The target is a Tachylectin 2 domain-containing protein from Pelobates, possibly a single domain of it.

Target sequence: MAPIHTLRVSPLRGVFAADPGSCYITDTLLFAVNGNVARVGLPPNDPLDGFDARSKTVGKLNHVSKFAFNPEGVLFAVHSTELFAGAMPSDPNLDWFSNAKRVGKTNWDGLKFLFFDPNGILYAVTKKGEFYKGPASSSENVSWLYVQATKIGTGGWNEFDALFFDPKGILYAVTSDDKLVMRSPPTKPYDNWLGSSTTIGNGGWCILTHFMAFSPEFDLWCVDSKNGNIYKG

Starting minibinder sequence: MTQEEFQDIAQAILKVVSKLLQVITDPELFDKAEEIADFLVDILDGVVTVDENGKLHFSKEYYERYERGQRERRRRR

All structures and binding effects described here are computed and would need experiments to confirm them.

The first candidate carries L21K in binder helix 1, and predicted binding is essentially unchanged. L21 rests against target N141, whereas the lysine hydrogen-bonds to that residue's backbone. Elsewhere, binder V41 and D45 gain packing on target Y146 and binder R65 bonds to target N107, but binder S18 loses contact with target V142. These changes may offset one another, and the starting design remains the parent.

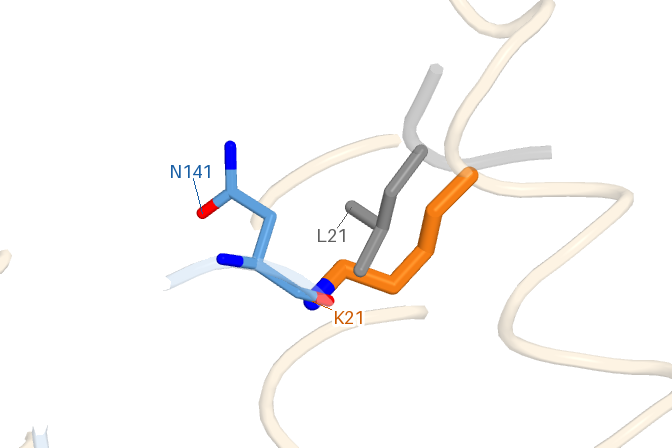
L21K beside target N141, with the old side chain in gray, the new one in orange and the target in blue. Throughout, dashed lines are the polar contacts of just the one model drawn; the text goes by what most predictions agree on, which may be fewer bonds.

With D8E, also in helix 1, predicted affinity holds about level. Neither acid makes a steady contact with the target, so the extra methylene probably has nothing to act on. The mutation is not kept.

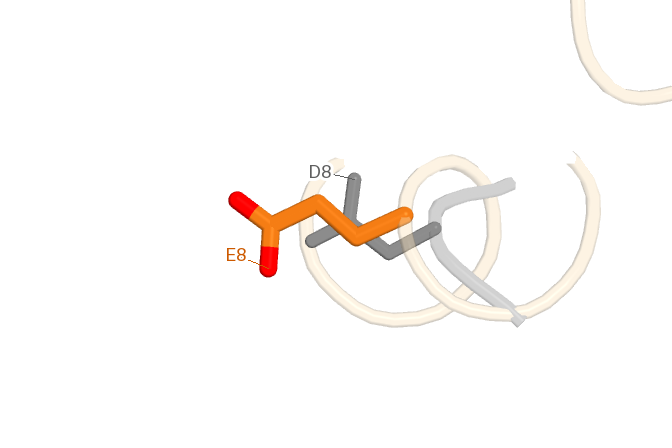
D8E, with no target residue close enough to be drawn.

The next candidate combines F30Y and L44S in helix 2 and is expected to be a much weaker binder. In the parent, F30 lies against target N141, while L44 packs on target Y146 and hydrogen-bonds to it through its own backbone. The candidate has no reliable modelled pose. A small, polar serine plausibly gives up the leucine's packing, but its effect cannot be separated from that of the tyrosine, and both are dropped.

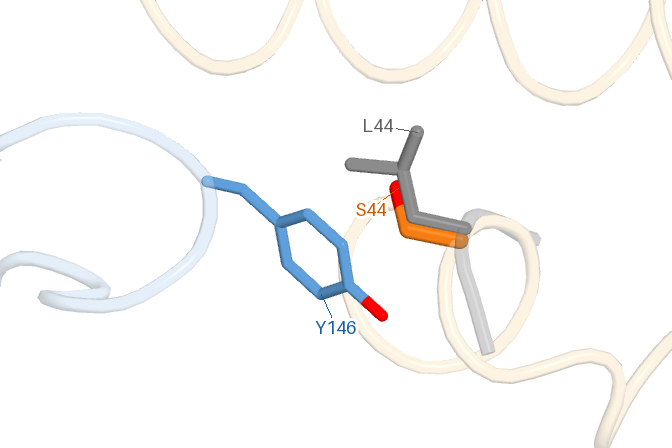
L44S beside target Y146.

D45E lengthens an acid in helix 2, and predicted affinity falls. The glutamate keeps the aspartate's hydrogen bonds to target N107 and Y146 and adds packing on both, but neighboring binder L44 loses its backbone bond to Y146. The longer side chain may hold the helix slightly out of position. The parent keeps D45.

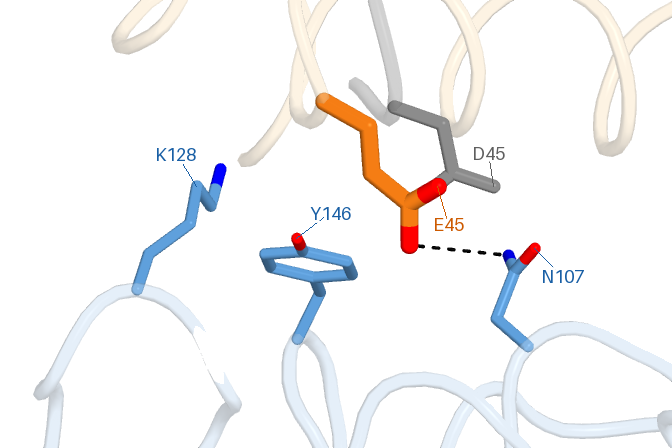
D45E with target N107, K128 and Y146.

For S18T in helix 1 together with R75A in helix 3, predicted binding is stronger. S18 touches target V142 and V147, whereas T18 packs only on V142, and binder F30 loses contact with target N141. Position 75 has no steady target contact as either residue. Threonine's methyl group may suit the nonpolar valine, but the contacts do not explain the gain, and neither mutation is tested alone. This candidate becomes the parent.

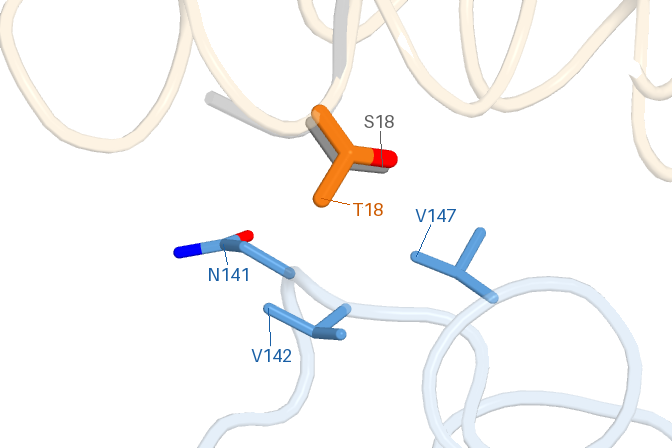
S18T with target N141, V142 and V147.

Pairing L44F with D45E in helix 2 makes predicted binding far weaker. In the parent, these adjacent residues hold target Y146, and D45 also bonds to and packs on target N107. The candidate cannot be placed on the target with confidence. D45E is already unfavorable alone, and a bulky phenylalanine may add crowding, though its share is unknown. Neither is retained.

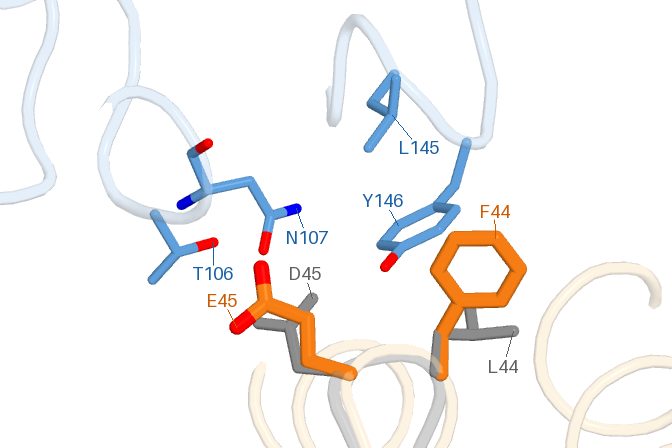
D45E and L44F laid onto the earlier design's pose, with target T106, N107, L145 and Y146.

L21K is next made in the parent containing T18 and A75, and predicted affinity rises. Here L21 only grazes target N141, while the lysine again donates a hydrogen bond to its backbone. The same bond brings no net benefit in the starting design, so its value appears to depend on context, perhaps because lysine now replaces a leucine that contributes little. K21 is carried forward.

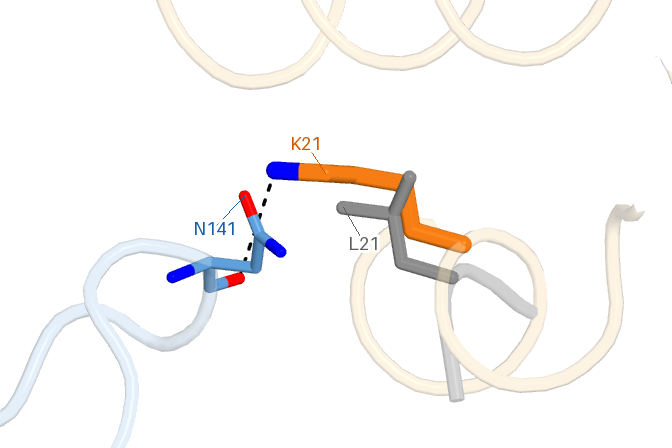
L21K beside target N141.

The candidate with V41L in helix 2 and R68Q in helix 3 is expected to bind much more weakly. Position 41 packs on target Y146 as either valine or leucine, while position 68 goes from brushing target T81 to having no steady contact. Binder D45 also loses its packing on target N107 and Y146. The larger leucine may displace D45, or removing the charge at 68 may be costly. The two effects are not separated, and the parent stands.

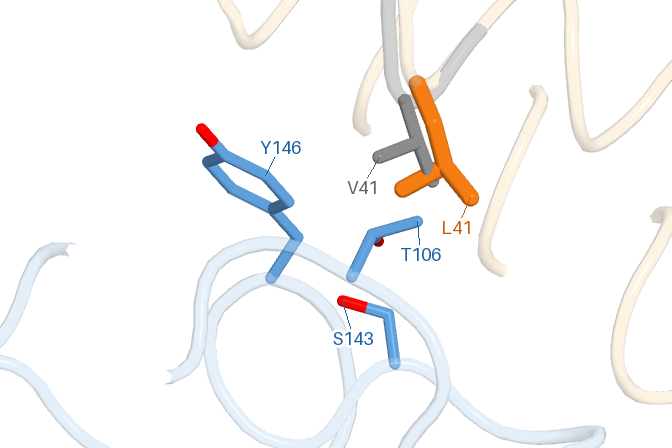
V41L with target T106, S143 and Y146.

G46E, in the binder loop just after helix 2, sharply lowers predicted affinity. The glycine has no steady target contact, and the candidate yields no dependable pose, so contacts offer no explanation. Glycine can adopt backbone angles that are unfavorable for other residues, and the turn beside L44 and D45 may need that freedom. G46 stays.

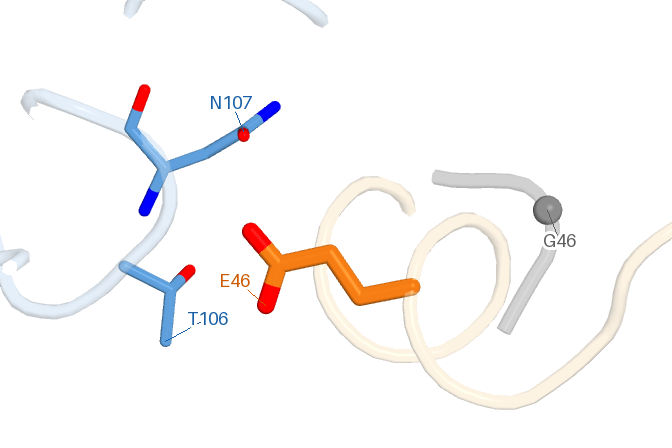
G46E laid onto the earlier design's pose, with target T106 and N107.

When D45E in helix 2 is combined with E72D in helix 3, predicted binding is much weaker. E45 preserves the contacts with target N107 and Y146, and D72, like E72, forms a salt bridge with target R102 while lying near the like-charged target E82. Binder R65 gains a hydrogen bond to N107, but binder L44 loses its backbone bond to Y146. That loss also occurs with D45E alone, which suggests a shared cause, although the shorter acid at 72 may contribute. Both mutations are discarded.

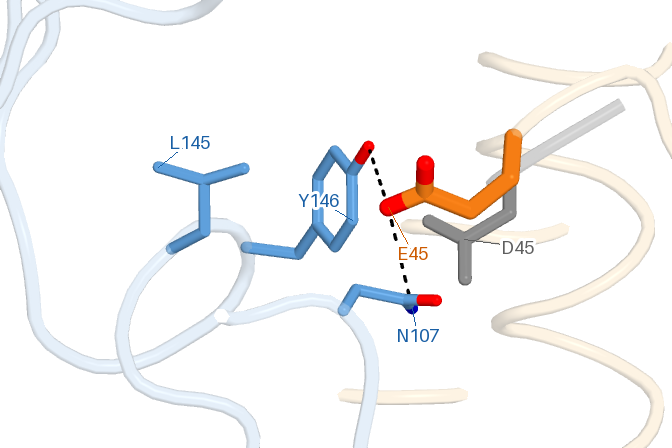
D45E with target N107, L145 and Y146.

A12T in helix 1 leaves predicted affinity about where it was. Neither alanine nor threonine engages the target steadily, so the added hydroxyl and methyl groups apparently find no partner there. The parent is unchanged.

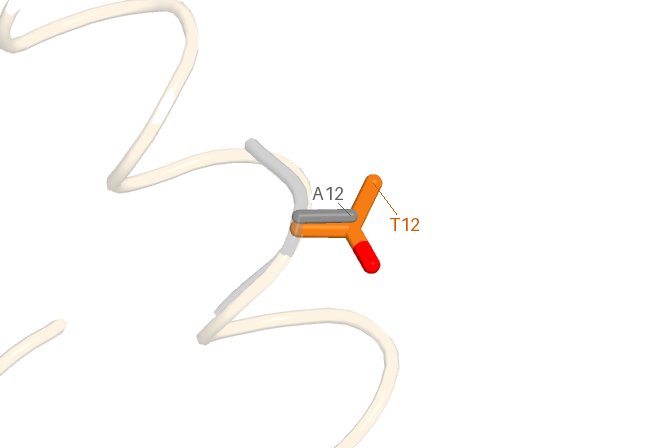
A12T, with no target residue near enough to be shown.

A candidate with R68K in helix 3 is expected to be a stronger binder. The arginine makes only glancing contact with target T81, whereas the lysine forms a salt bridge with target E82, though it also sits near the positive target R102. Both residues are cationic, so the gain probably reflects where the charge is placed. The lysine may also temper the repulsion between E82 and binder E72. This candidate becomes the parent.

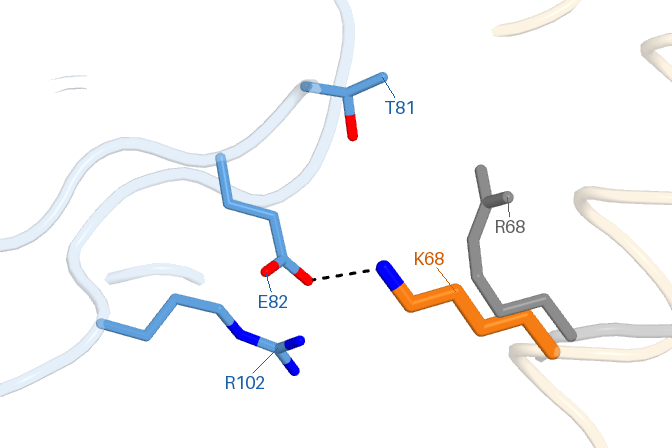
R68K with target T81, E82 and R102.

With L44V in helix 2, predicted affinity falls steeply. Valine still packs on target Y146, but the backbone hydrogen bond to it disappears. Binder Q11 gains packing on Y146, while binder D45 and R65 lose theirs on target N107 and T106, respectively. The shorter, beta-branched side chain seems to shift how the helix sits, suggesting that hydrophobicity alone is insufficient here. L44 is retained.

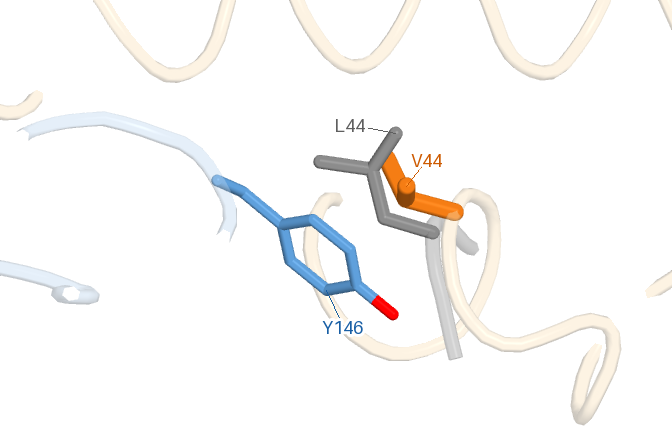
L44V beside target Y146.

Predicted binding is also far weaker for L44Q in helix 2 with E72Y in helix 3. The mutations replace the leucine that packs on target Y146 with a polar amide, and remove the charge that pairs with target R102. No trustworthy pose emerges, so either or both could be responsible. Neither is carried forward.

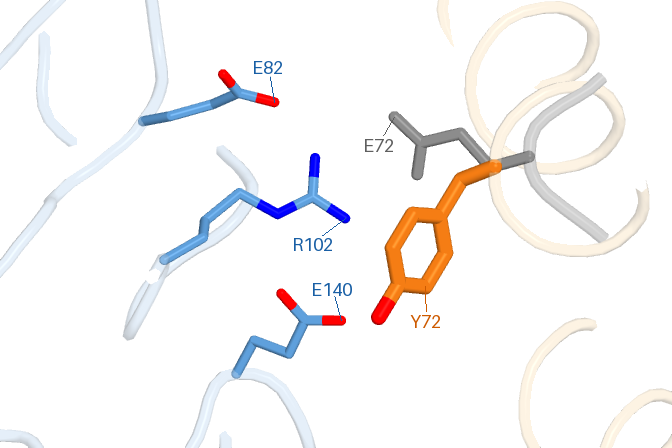
E72Y laid onto the earlier design's pose, with target E82, R102 and E140.

The candidate combining D45Y in helix 2 and K68E in helix 3 is expected to be a far weaker binder. A large aromatic ring replaces the compact acid that bonds to target N107 and Y146, and a negative charge replaces the lysine paired with target E82. Crowding and repulsion are both plausible, but the modelled pose is too uncertain to show either. The parent is kept.

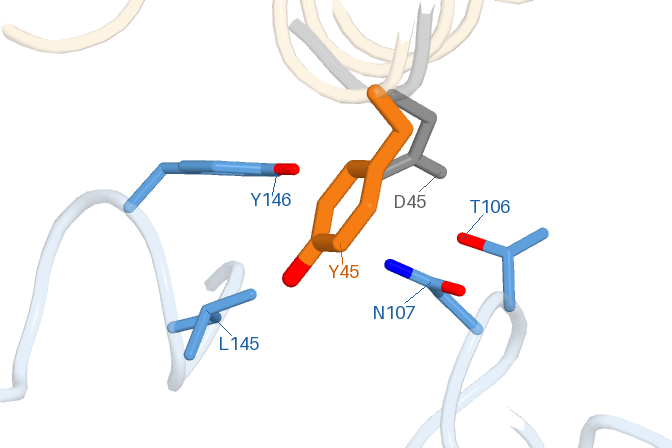
D45Y laid onto the earlier design's pose, with target T106, N107, L145 and Y146.

The best design overall carries S18T, L21K, R68K and R75A. Its interface is modelled with confidence, and its predicted binding is much stronger than that of the starting design.

Final sequence: MTQEEFQDIAQAILKVVTKLKQVITDPELFDKAEEIADFLVDILDGVVTVDENGKLHFSKEYYERYEKGQRERRARR

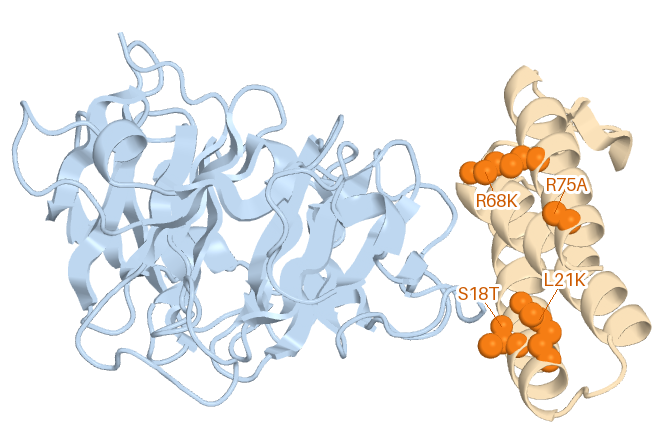
The final complex, with the target in pale blue, the binder in pale orange and the side chains that differ from the start as orange spheres.

The predictions favor a binder that fits closely around target Y146 and N107, with leucine at binder position 44 and the short acid aspartate at 45. Every candidate that alters either has weaker predicted binding, although only L44V and D45E are tested alone. Both cost the backbone hydrogen bond from position 44 to Y146. Glycine is favored at 46, and valine is the safer choice at 41.

Along the same target loop, binder helix 1 supplies Q11 to bond with the Y146 backbone, L14 and K15 to pack on V147, and T18 to pack on V142. With T18 and A75 present, the predictions prefer lysine at 21, which reaches the backbone of target N141. The conservative mutations at binder positions 8 and 12, which make no steady target contact, change little.

The rest of the modelled interface is mostly complementary charge. Binder E34 and D38 pair with target K105, binder K68 with target E82, and binder E72 with target R102, while binder R65 rests on target T106. Lysine is favored over arginine at 68. Removing or reversing that charge, or replacing E72, appears best avoided, though that evidence comes only from paired mutations. The clearest changes to avoid are valine at 44, glutamate at 45 and glutamate in place of the loop glycine at 46.